Substitutions in a Nanobody Against a DUF2288 Protein

A phenylalanine, set on a helix with two arginines close by, marks the site on this target, a DUF2288 domain-containing protein from Pseudomonadota.

Target sequence: MQDEFKSLRDKLHAEFAQVDWKEIERFFSRGMLINVSKELDLLAVAEAMANDDRKSVQFWIDSGGVARMTDDIALDFARRQPALWAVVVAPWILVQERIIH

Starting nanobody: QVQLQESGGGLVQAGGSLRLSCAASGTLVIFLPMGWYRQAPGKEREFVAAIERDGDTDYADSVKGRFTISRDNAKNTVYLQMNSLKPEDTAVYYCAVKALRDDPPRFETYWGQGTQVTVSS

Co-folded model of the target and the binder:
């Protein structure tokens, strides 16, 4: 992900962004948010979904790494306000908590 | 949906300074990142500077050391301090912001109307 964006100007044109929960929560009630677990490569998941790689996507769904966002995760994000990445693969918005050390 | 209000342009002599402002508002606004572009007559629009929500900055080589970008996240406003201005800085300066559109969801770049900066020799 970061290797594809070498400058802030490239980020202005990218389909992903660092977001706050407040900026995407309106899509939760519409069922459009997909949670991507922290150990997965968000860009790889987004690319697989965009390329209709059903086998890879189904594997991640079956293993629990990719799923529609649950009420529990949404509430957790609303309370903690963690740093989030978002990637749009229409009609979906993939969301992953960023781990900041 | 996204509205950008630019201000601060004008006529200035070479060596002078100007400060541009761009305030963003709207019901579906995500400001990641914010920046400035410029376009001189007969030329392509070119990148000037950008700033992330967390404060990370980037500059075009032609303005490094002379221009400083900053932002006020509480006001959703980006500023461009332009010092040591040169005639070649003459251009219309455009504010740019990135926001997430609702239907269908998509990150889009929104542009201001532009503000003229003219640097006389």
């Amino acid at each position: 992900m970061q290797d594809e964006f070498k400058s802030l100007r490239d980020k202005l044109h990218a389909e992903f962004a660092q977001v706050d929960w407040k900026e995407i929560e309106r899509f939760f009630s519409r069922g459009m948010l997909i949670n991507v677990s922290k150990e997965l490569d968000l860009l790889a998941v987004a690319e697989a979904m965009a390329n209709d790689d059903r086998k890879s996507v189904q594997f991640w769904i079956d293993s629990g790494g990719v799923a529609r966002m649950t009420d529990d995760i949404a509430l957790d994000f609303a309370r903690r306000q963690p740093a989030l990445w978002a990637v749009v693969v229409a009609p979906w918005i993939l969301v992953q908590e960023r781990i900041i050390h | 949906q996204v509205q950008l209000q630019e201000s601060g342009g004008g006529l200035v002599q070479a060596g002078g300074s100007l400060r541009l402002s761009c305030a963003a508002s709207g019901t579906l606004v995500i400001f990641l990142p914010m920046g400035w572009y410029r376009q001189a007559p007969g030329k392509e629009r070119e990148f000037v500077a950008a700033i992330e929500r967390d404060g990370d900055t980037d500059y075009a080589d032609s303005v490094k050391g002379r221009f400083t970008i900053s932002r006020d996240n509480a006001k959703n406003t980006v500023y461009l301090q332009m010092n040591s201005l040169k005639p070649e800085d003459t251009a219309v300066y455009y504010c740019a912001v990135k926001a997430l559109r609702d239907d269908p969801p998509r990150f889009e770049t929104y542009w201001g109307q532009g503000t003229q900066v003219t640097v006389s020799s």

Every structure and binding effect here is computed, and however believable, none has been measured. Numbering is sequential along each chain, not an antibody scheme. Substitutions are always in the nanobody, and each candidate is compared with the template, the best design so far.

Problem. Asp54 in CDR2 has no lasting contact with the target. What does Asp54→Tyr do?

Solution. Predicted affinity is essentially unchanged, so the template stays. The ring reaches target Ala83, but nanobody contacts with target Arg9 and Leu12 disappear, perhaps offsetting it.

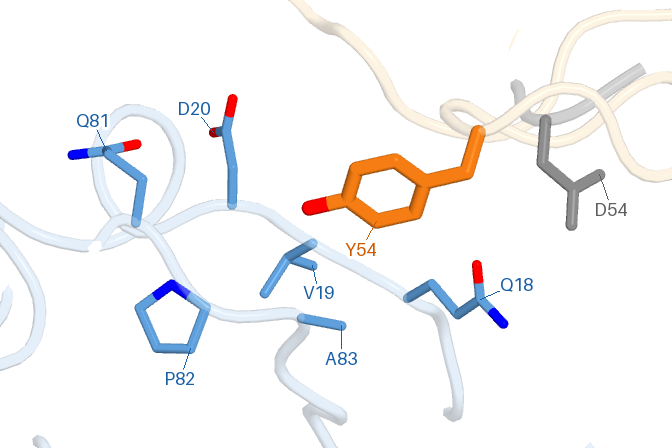
Asp54→Tyr near target Gln18, Asp20 and Ala83, with the old side chain gray, the new one orange and target residues blue. These views use one predicted model apiece and draw its polar contacts as dashes; the discussion ignores those that don't recur across predictions.

Problem. Glu52 in CDR2 touches target Leu8 and forms a salt bridge with Lys11. What if Glu52→Gln accompanies Asp54→Tyr?

Solution. The pair is computed to be favorable and becomes the template. In a shifted pose, Gln52 and Tyr54 both hydrogen-bond to target Gln18. Gln52 also rests against target Trp85, while Tyr54 touches Ala83 and bonds to Asp20. Nanobody Asp56 gains a salt bridge with target Arg98. Since tyrosine alone makes no difference, glutamine probably enables this arrangement along the target strand.

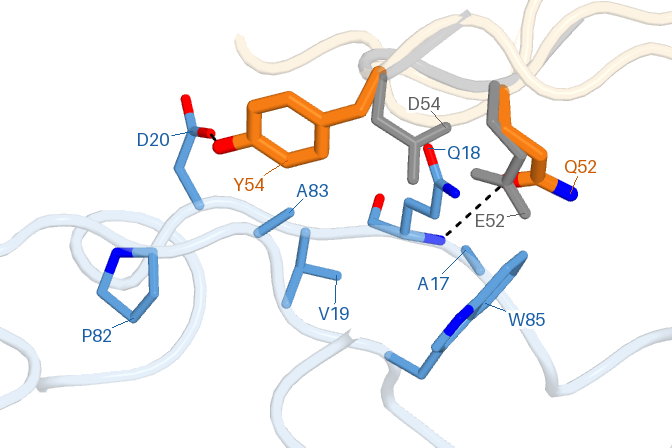
Glu52→Gln and Asp54→Tyr near target Gln18, Asp20, Ala83 and Trp85, with the old binder laid onto the new pose.

Problem. Leu32 in CDR1 lies against target Ala17, Val19 and Glu23. How does Leu32→Asn fare?

Solution. It brings a large predicted loss on this template. No reliable pose emerges, so there are no contacts to explain why.

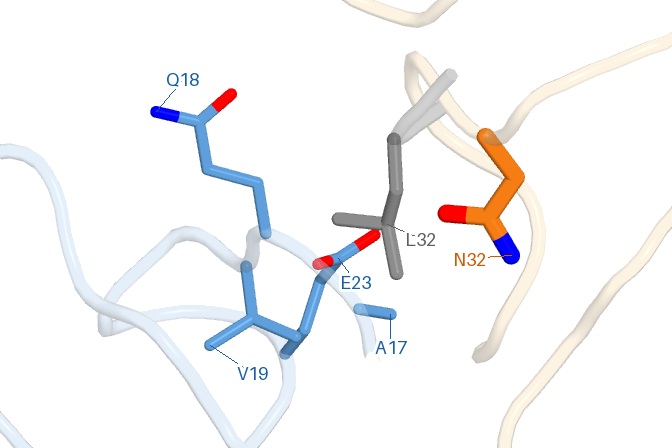
Leu32→Asn near target Ala17, Gln18, Val19 and Glu23.

Problem. Arg53 in CDR2 bonds to target Gln18 and pairs with Asp20 and Glu23, while Asp102 in CDR3 pairs with target Arg26 and touches Phe27. What follows from Arg53→Gln with Asp102→Asn?

Solution. Predicted affinity decreases sharply, and the pose is uncertain. Both substitutions remove charges that complement the target, but their effects cannot be separated.

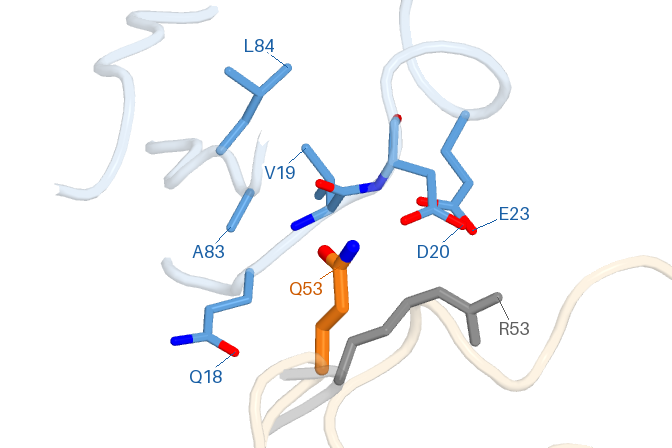
Arg53→Gln near target Gln18, Asp20 and Glu23, laid onto the earlier pose.

Problem. Tyr54 touches target Ala83 and hydrogen-bonds to Gln18 and Asp20. What comes of Tyr54→Asn?

Solution. The candidate badly underperforms in silico, with no dependable pose. Asparagine can hydrogen-bond but probably lacks the ring's reach and packing surface.

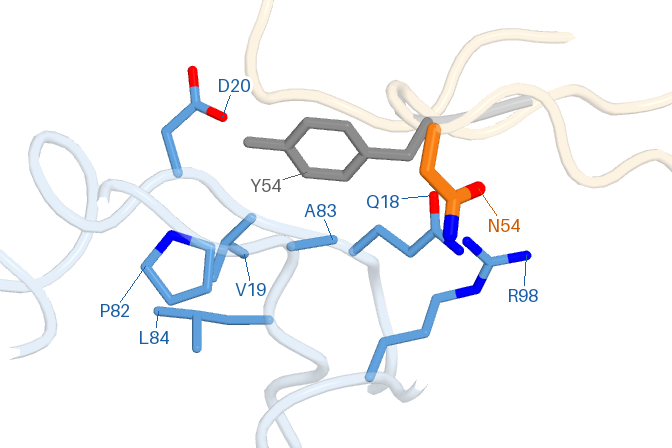
Tyr54→Asn near target Gln18, Asp20 and Ala83, laid onto the earlier pose.

Problem. Gln52 bonds to the backbone of target Gln18 and touches Trp85. What is the effect of Gln52→Thr?

Solution. It is computed to be strongly unfavorable, and the nanobody cannot be placed with confidence. Short, branched threonine may be unable to reach that backbone.

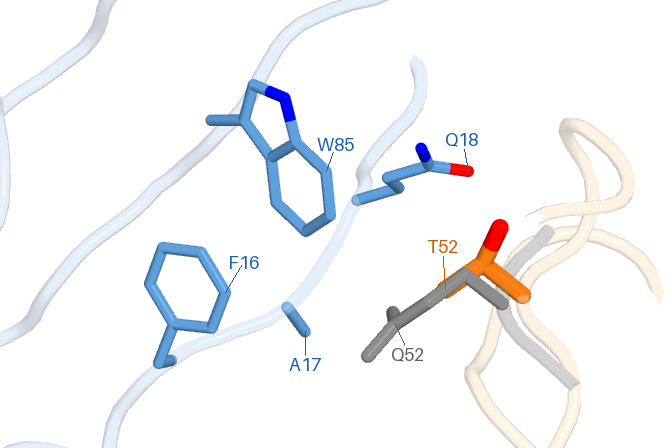
Gln52→Thr near target Gln18 and Trp85, laid onto the earlier pose.

Problem. Pro33 in CDR1 rests against target Ala17. How does Pro33→Ala compare?

Solution. This is a large predicted gain, and it is carried forward. Ala33 has no persistent target contact, and nanobody Phe107 adds one with target Ala86. That hardly explains so much, though removing proline's rigid ring may let the loop settle.

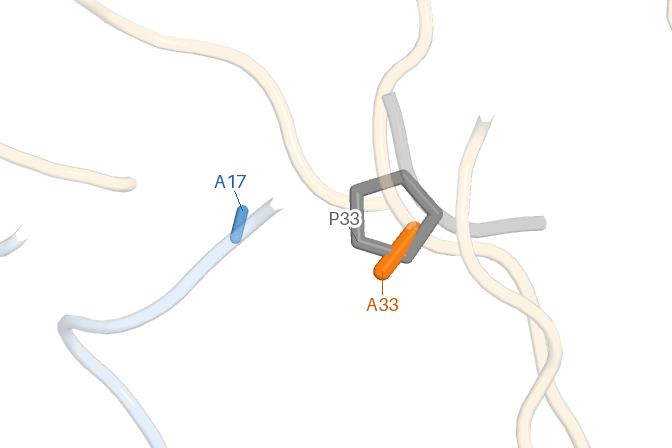
Pro33→Ala beside target Ala17.

Problem. Tyr54 still contacts target Gln18, Asp20 and Ala83, and Arg101 in CDR3 only grazes target Phe27. What about Tyr54→Asn with Arg101→Ile?

Solution. Predicted affinity decreases steeply, leaving no trustworthy pose. Asn54 alone does likewise on the previous template, so little can be concluded about Ile101.

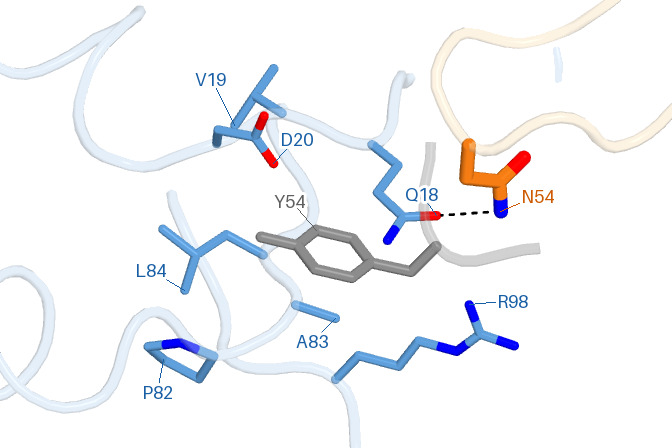
Tyr54→Asn near target Gln18, Asp20 and Ala83.

Problem. Pro105 in CDR3 nestles against target Phe27, Met32 and Ile93. What does Pro105→Thr do?

Solution. A large predicted loss results. Thr105 merely brushes target Val88 and Ala90, and nanobody Asp102 loses contact with target Phe27. Proline likely both shapes the loop and suits this nonpolar patch better than a hydroxyl does.

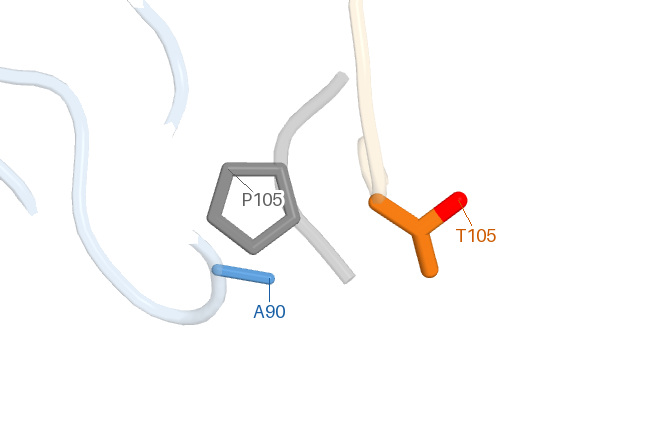
Pro105→Thr near target Ala90, with the old binder laid onto the new pose.

Problem. Gln52 remains against target Gln18 and Trp85. How does Gln52→Arg fare?

Solution. It underperforms in silico by a wide margin. The pose shifts, and Arg52 forms a salt bridge with target Asp20 while nanobody Arg53 loses its own. The Gln18 backbone bond and Trp85 contact also go, so arginine seems to trade a close fit for a redundant charge.

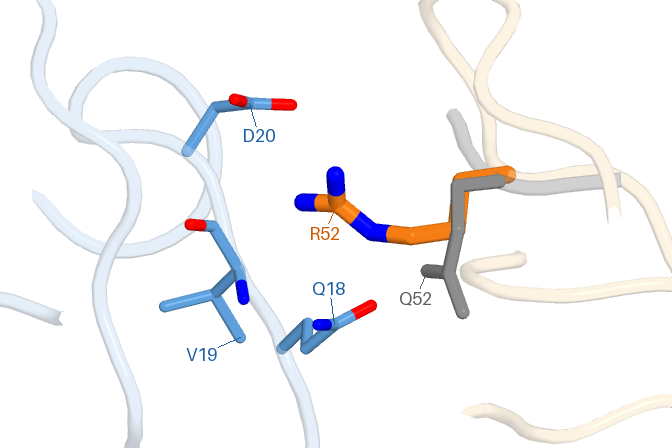
Gln52→Arg near target Gln18 and Asp20, with the old binder laid onto the new pose.

Problem. Asp102 pairs with target Arg26 and touches Phe27. What follows from Asp102→Ala?

Solution. The substitution is computed to be highly unfavorable, with no settled pose. A negative charge probably matters beside this basic stretch of helix.

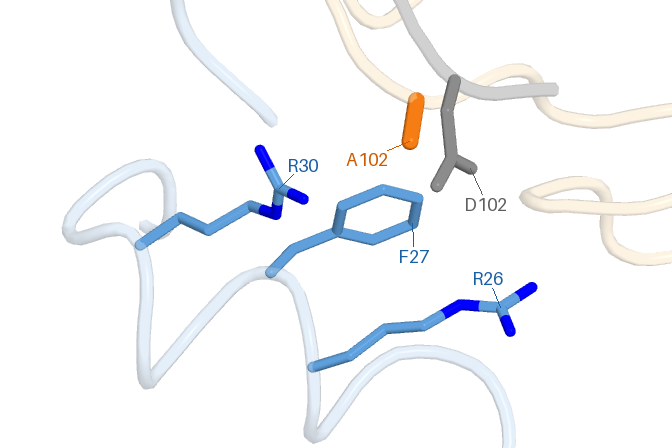
Asp102→Ala near target Arg26, Phe27 and Arg30.

Problem. Arg53 pairs with target Asp20, and Tyr54 contacts Gln18, Asp20 and Ala83. What happens with Arg53→Gly and Tyr54→Arg?

Solution. Predicted affinity decreases. Gly53 scarcely meets the target, while Arg54 takes over the Asp20 salt bridge and bonds to the backbone of target Gln81 and Pro82. Nanobody Gln52 loses its Gln18 backbone bond and Trp85 contact, suggesting that the relocated charge cannot preserve the surrounding fit.

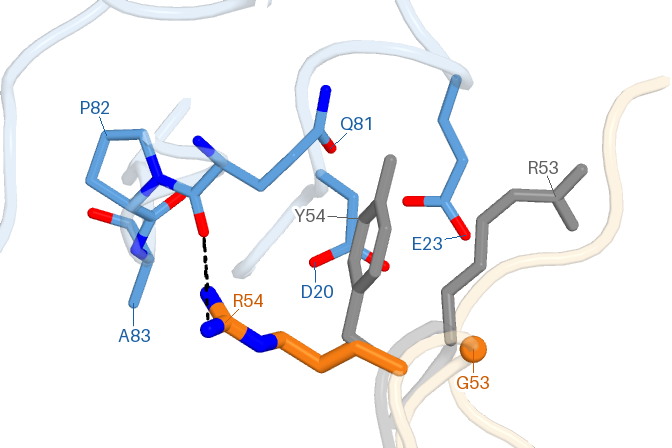
Arg53→Gly and Tyr54→Arg near target Asp20, Gln81 and Pro82, with the old binder laid onto the new pose.

Problem. Tyr54 lies against target Gln18 and Ala83, and Lys98 in CDR3 bonds to the backbone of target Phe16. How do Tyr54→Gly and Lys98→Arg fare together?

Solution. They give a large predicted loss and no credible pose. Losing the ring could be enough, so the part played by the bulkier arginine is unknown.

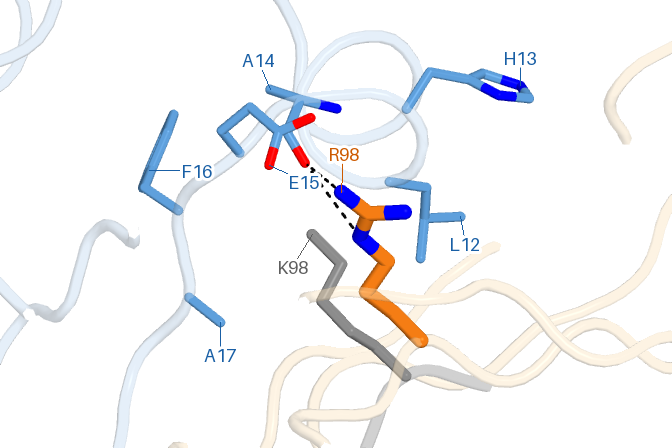
Lys98→Arg near target His13, Ala14 and Phe16.

Problem. Gly55 in CDR2 skims target Gln18, while Leu100 in CDR3 touches target Glu23 and Phe27 and bonds through its backbone to Arg26. What comes of Gly55→Arg with Leu100→Glu?

Solution. The pair greatly underperforms in silico. Arg55 finds no regular partner, and Glu100 pairs with target Arg26 and still touches Phe27, but the pose shifts and nanobody Leu32 leaves target Ala17 and Val19. Repulsion between Glu100 and target Glu23 may contribute, though neither substitution is isolated here.

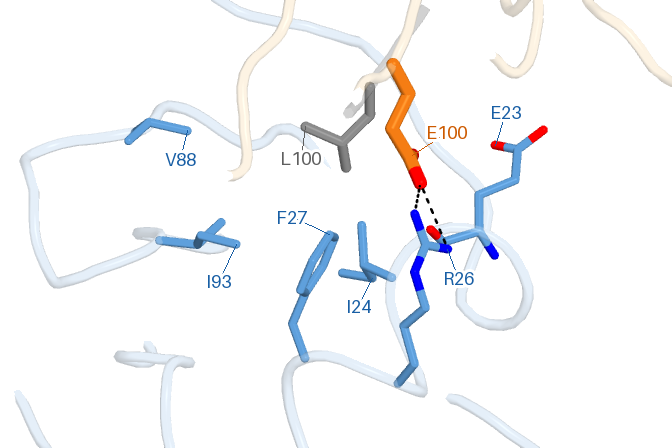
Leu100→Glu near target Glu23, Arg26 and Phe27.

Problem. With alanine now at nanobody position 33, Leu32 touches target Ala17 and Val19. What does Leu32→Asn do here?

Solution. Predicted affinity increases, and this becomes the template. Asn32 hydrogen-bonds to target Glu23 and the Gln18 backbone, and nanobody Asp102 adds a salt bridge with target Arg30. Only Pro33→Ala separates this candidate from the earlier Asn32 one, so proline may have kept the amide from reaching those partners.

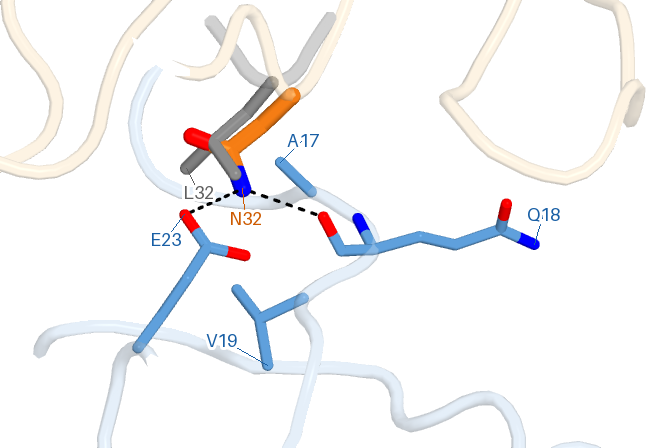
Leu32→Asn near target Ala17, Gln18, Val19 and Glu23.

Problem. Gly55 is still only just in reach of target Gln18. What does Gly55→Arg do alone?

Solution. It is computed to be neutral, and the template stands. Arg55 likewise hardly touches target Gln18. This points to Leu100→Glu as the likelier cause of the earlier pair's predicted loss, although the templates differ.

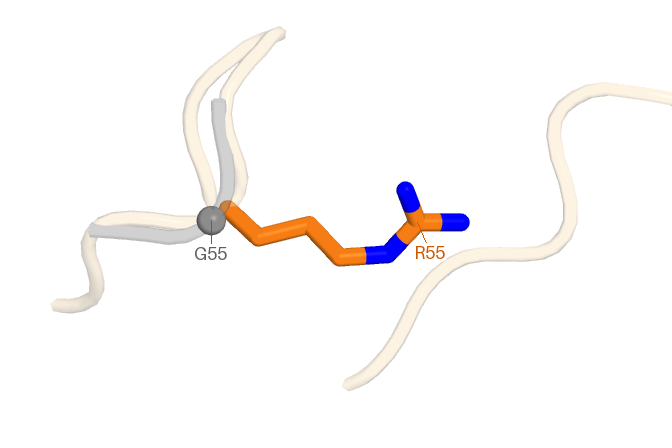
Gly55→Arg, with no target residue close enough to be drawn.

The best design overall carries Leu32→Asn, Pro33→Ala, Glu52→Gln and Asp54→Tyr. It far outperforms the starting nanobody in silico, with a confidently predicted interface.

Final nanobody: QVQLQESGGGLVQAGGSLRLSCAASGTLVIFNAMGWYRQAPGKEREFVAAIQRYGDTDYADSVKGRFTISRDNAKNTVYLQMNSLKPEDTAVYYCAVKALRDDPPRFETYWGQGTQVTVSS

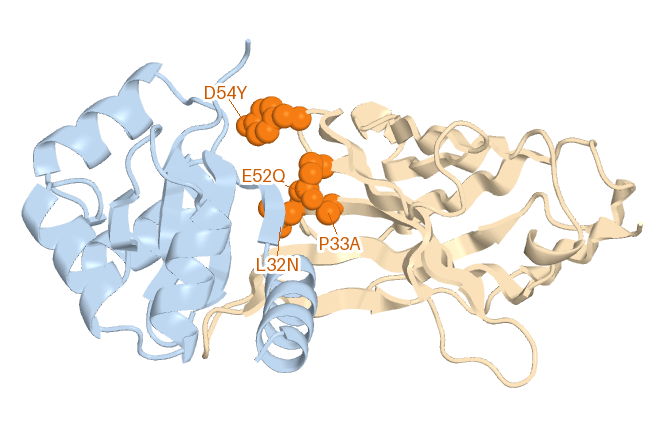
The whole final complex, with the target pale blue, the binder pale orange and side chains that differ from the start as orange spheres.

Around target Gln18 and Asp20, the predictions favor a neutral glutamine at nanobody position 52, a tyrosine at 54 and, less certainly, a positive charge at 53. Asparagine at 32 adds hydrogen bonds there, provided alanine replaces proline at 33. Around target Phe27, they favor nonpolar Pro105, probably Leu100, and an acidic residue at 102 facing target Arg26 and Arg30. Nanobody Lys98 bonds to the target backbone and Phe107 covers target Phe16, Ala17 and Val88, though neither is tested alone.

The predictions disfavor threonine or arginine at nanobody position 52, shrinking Tyr54, threonine at 105 and removing the charge at 102. They also caution against new salt bridges that come at the expense of the existing fit.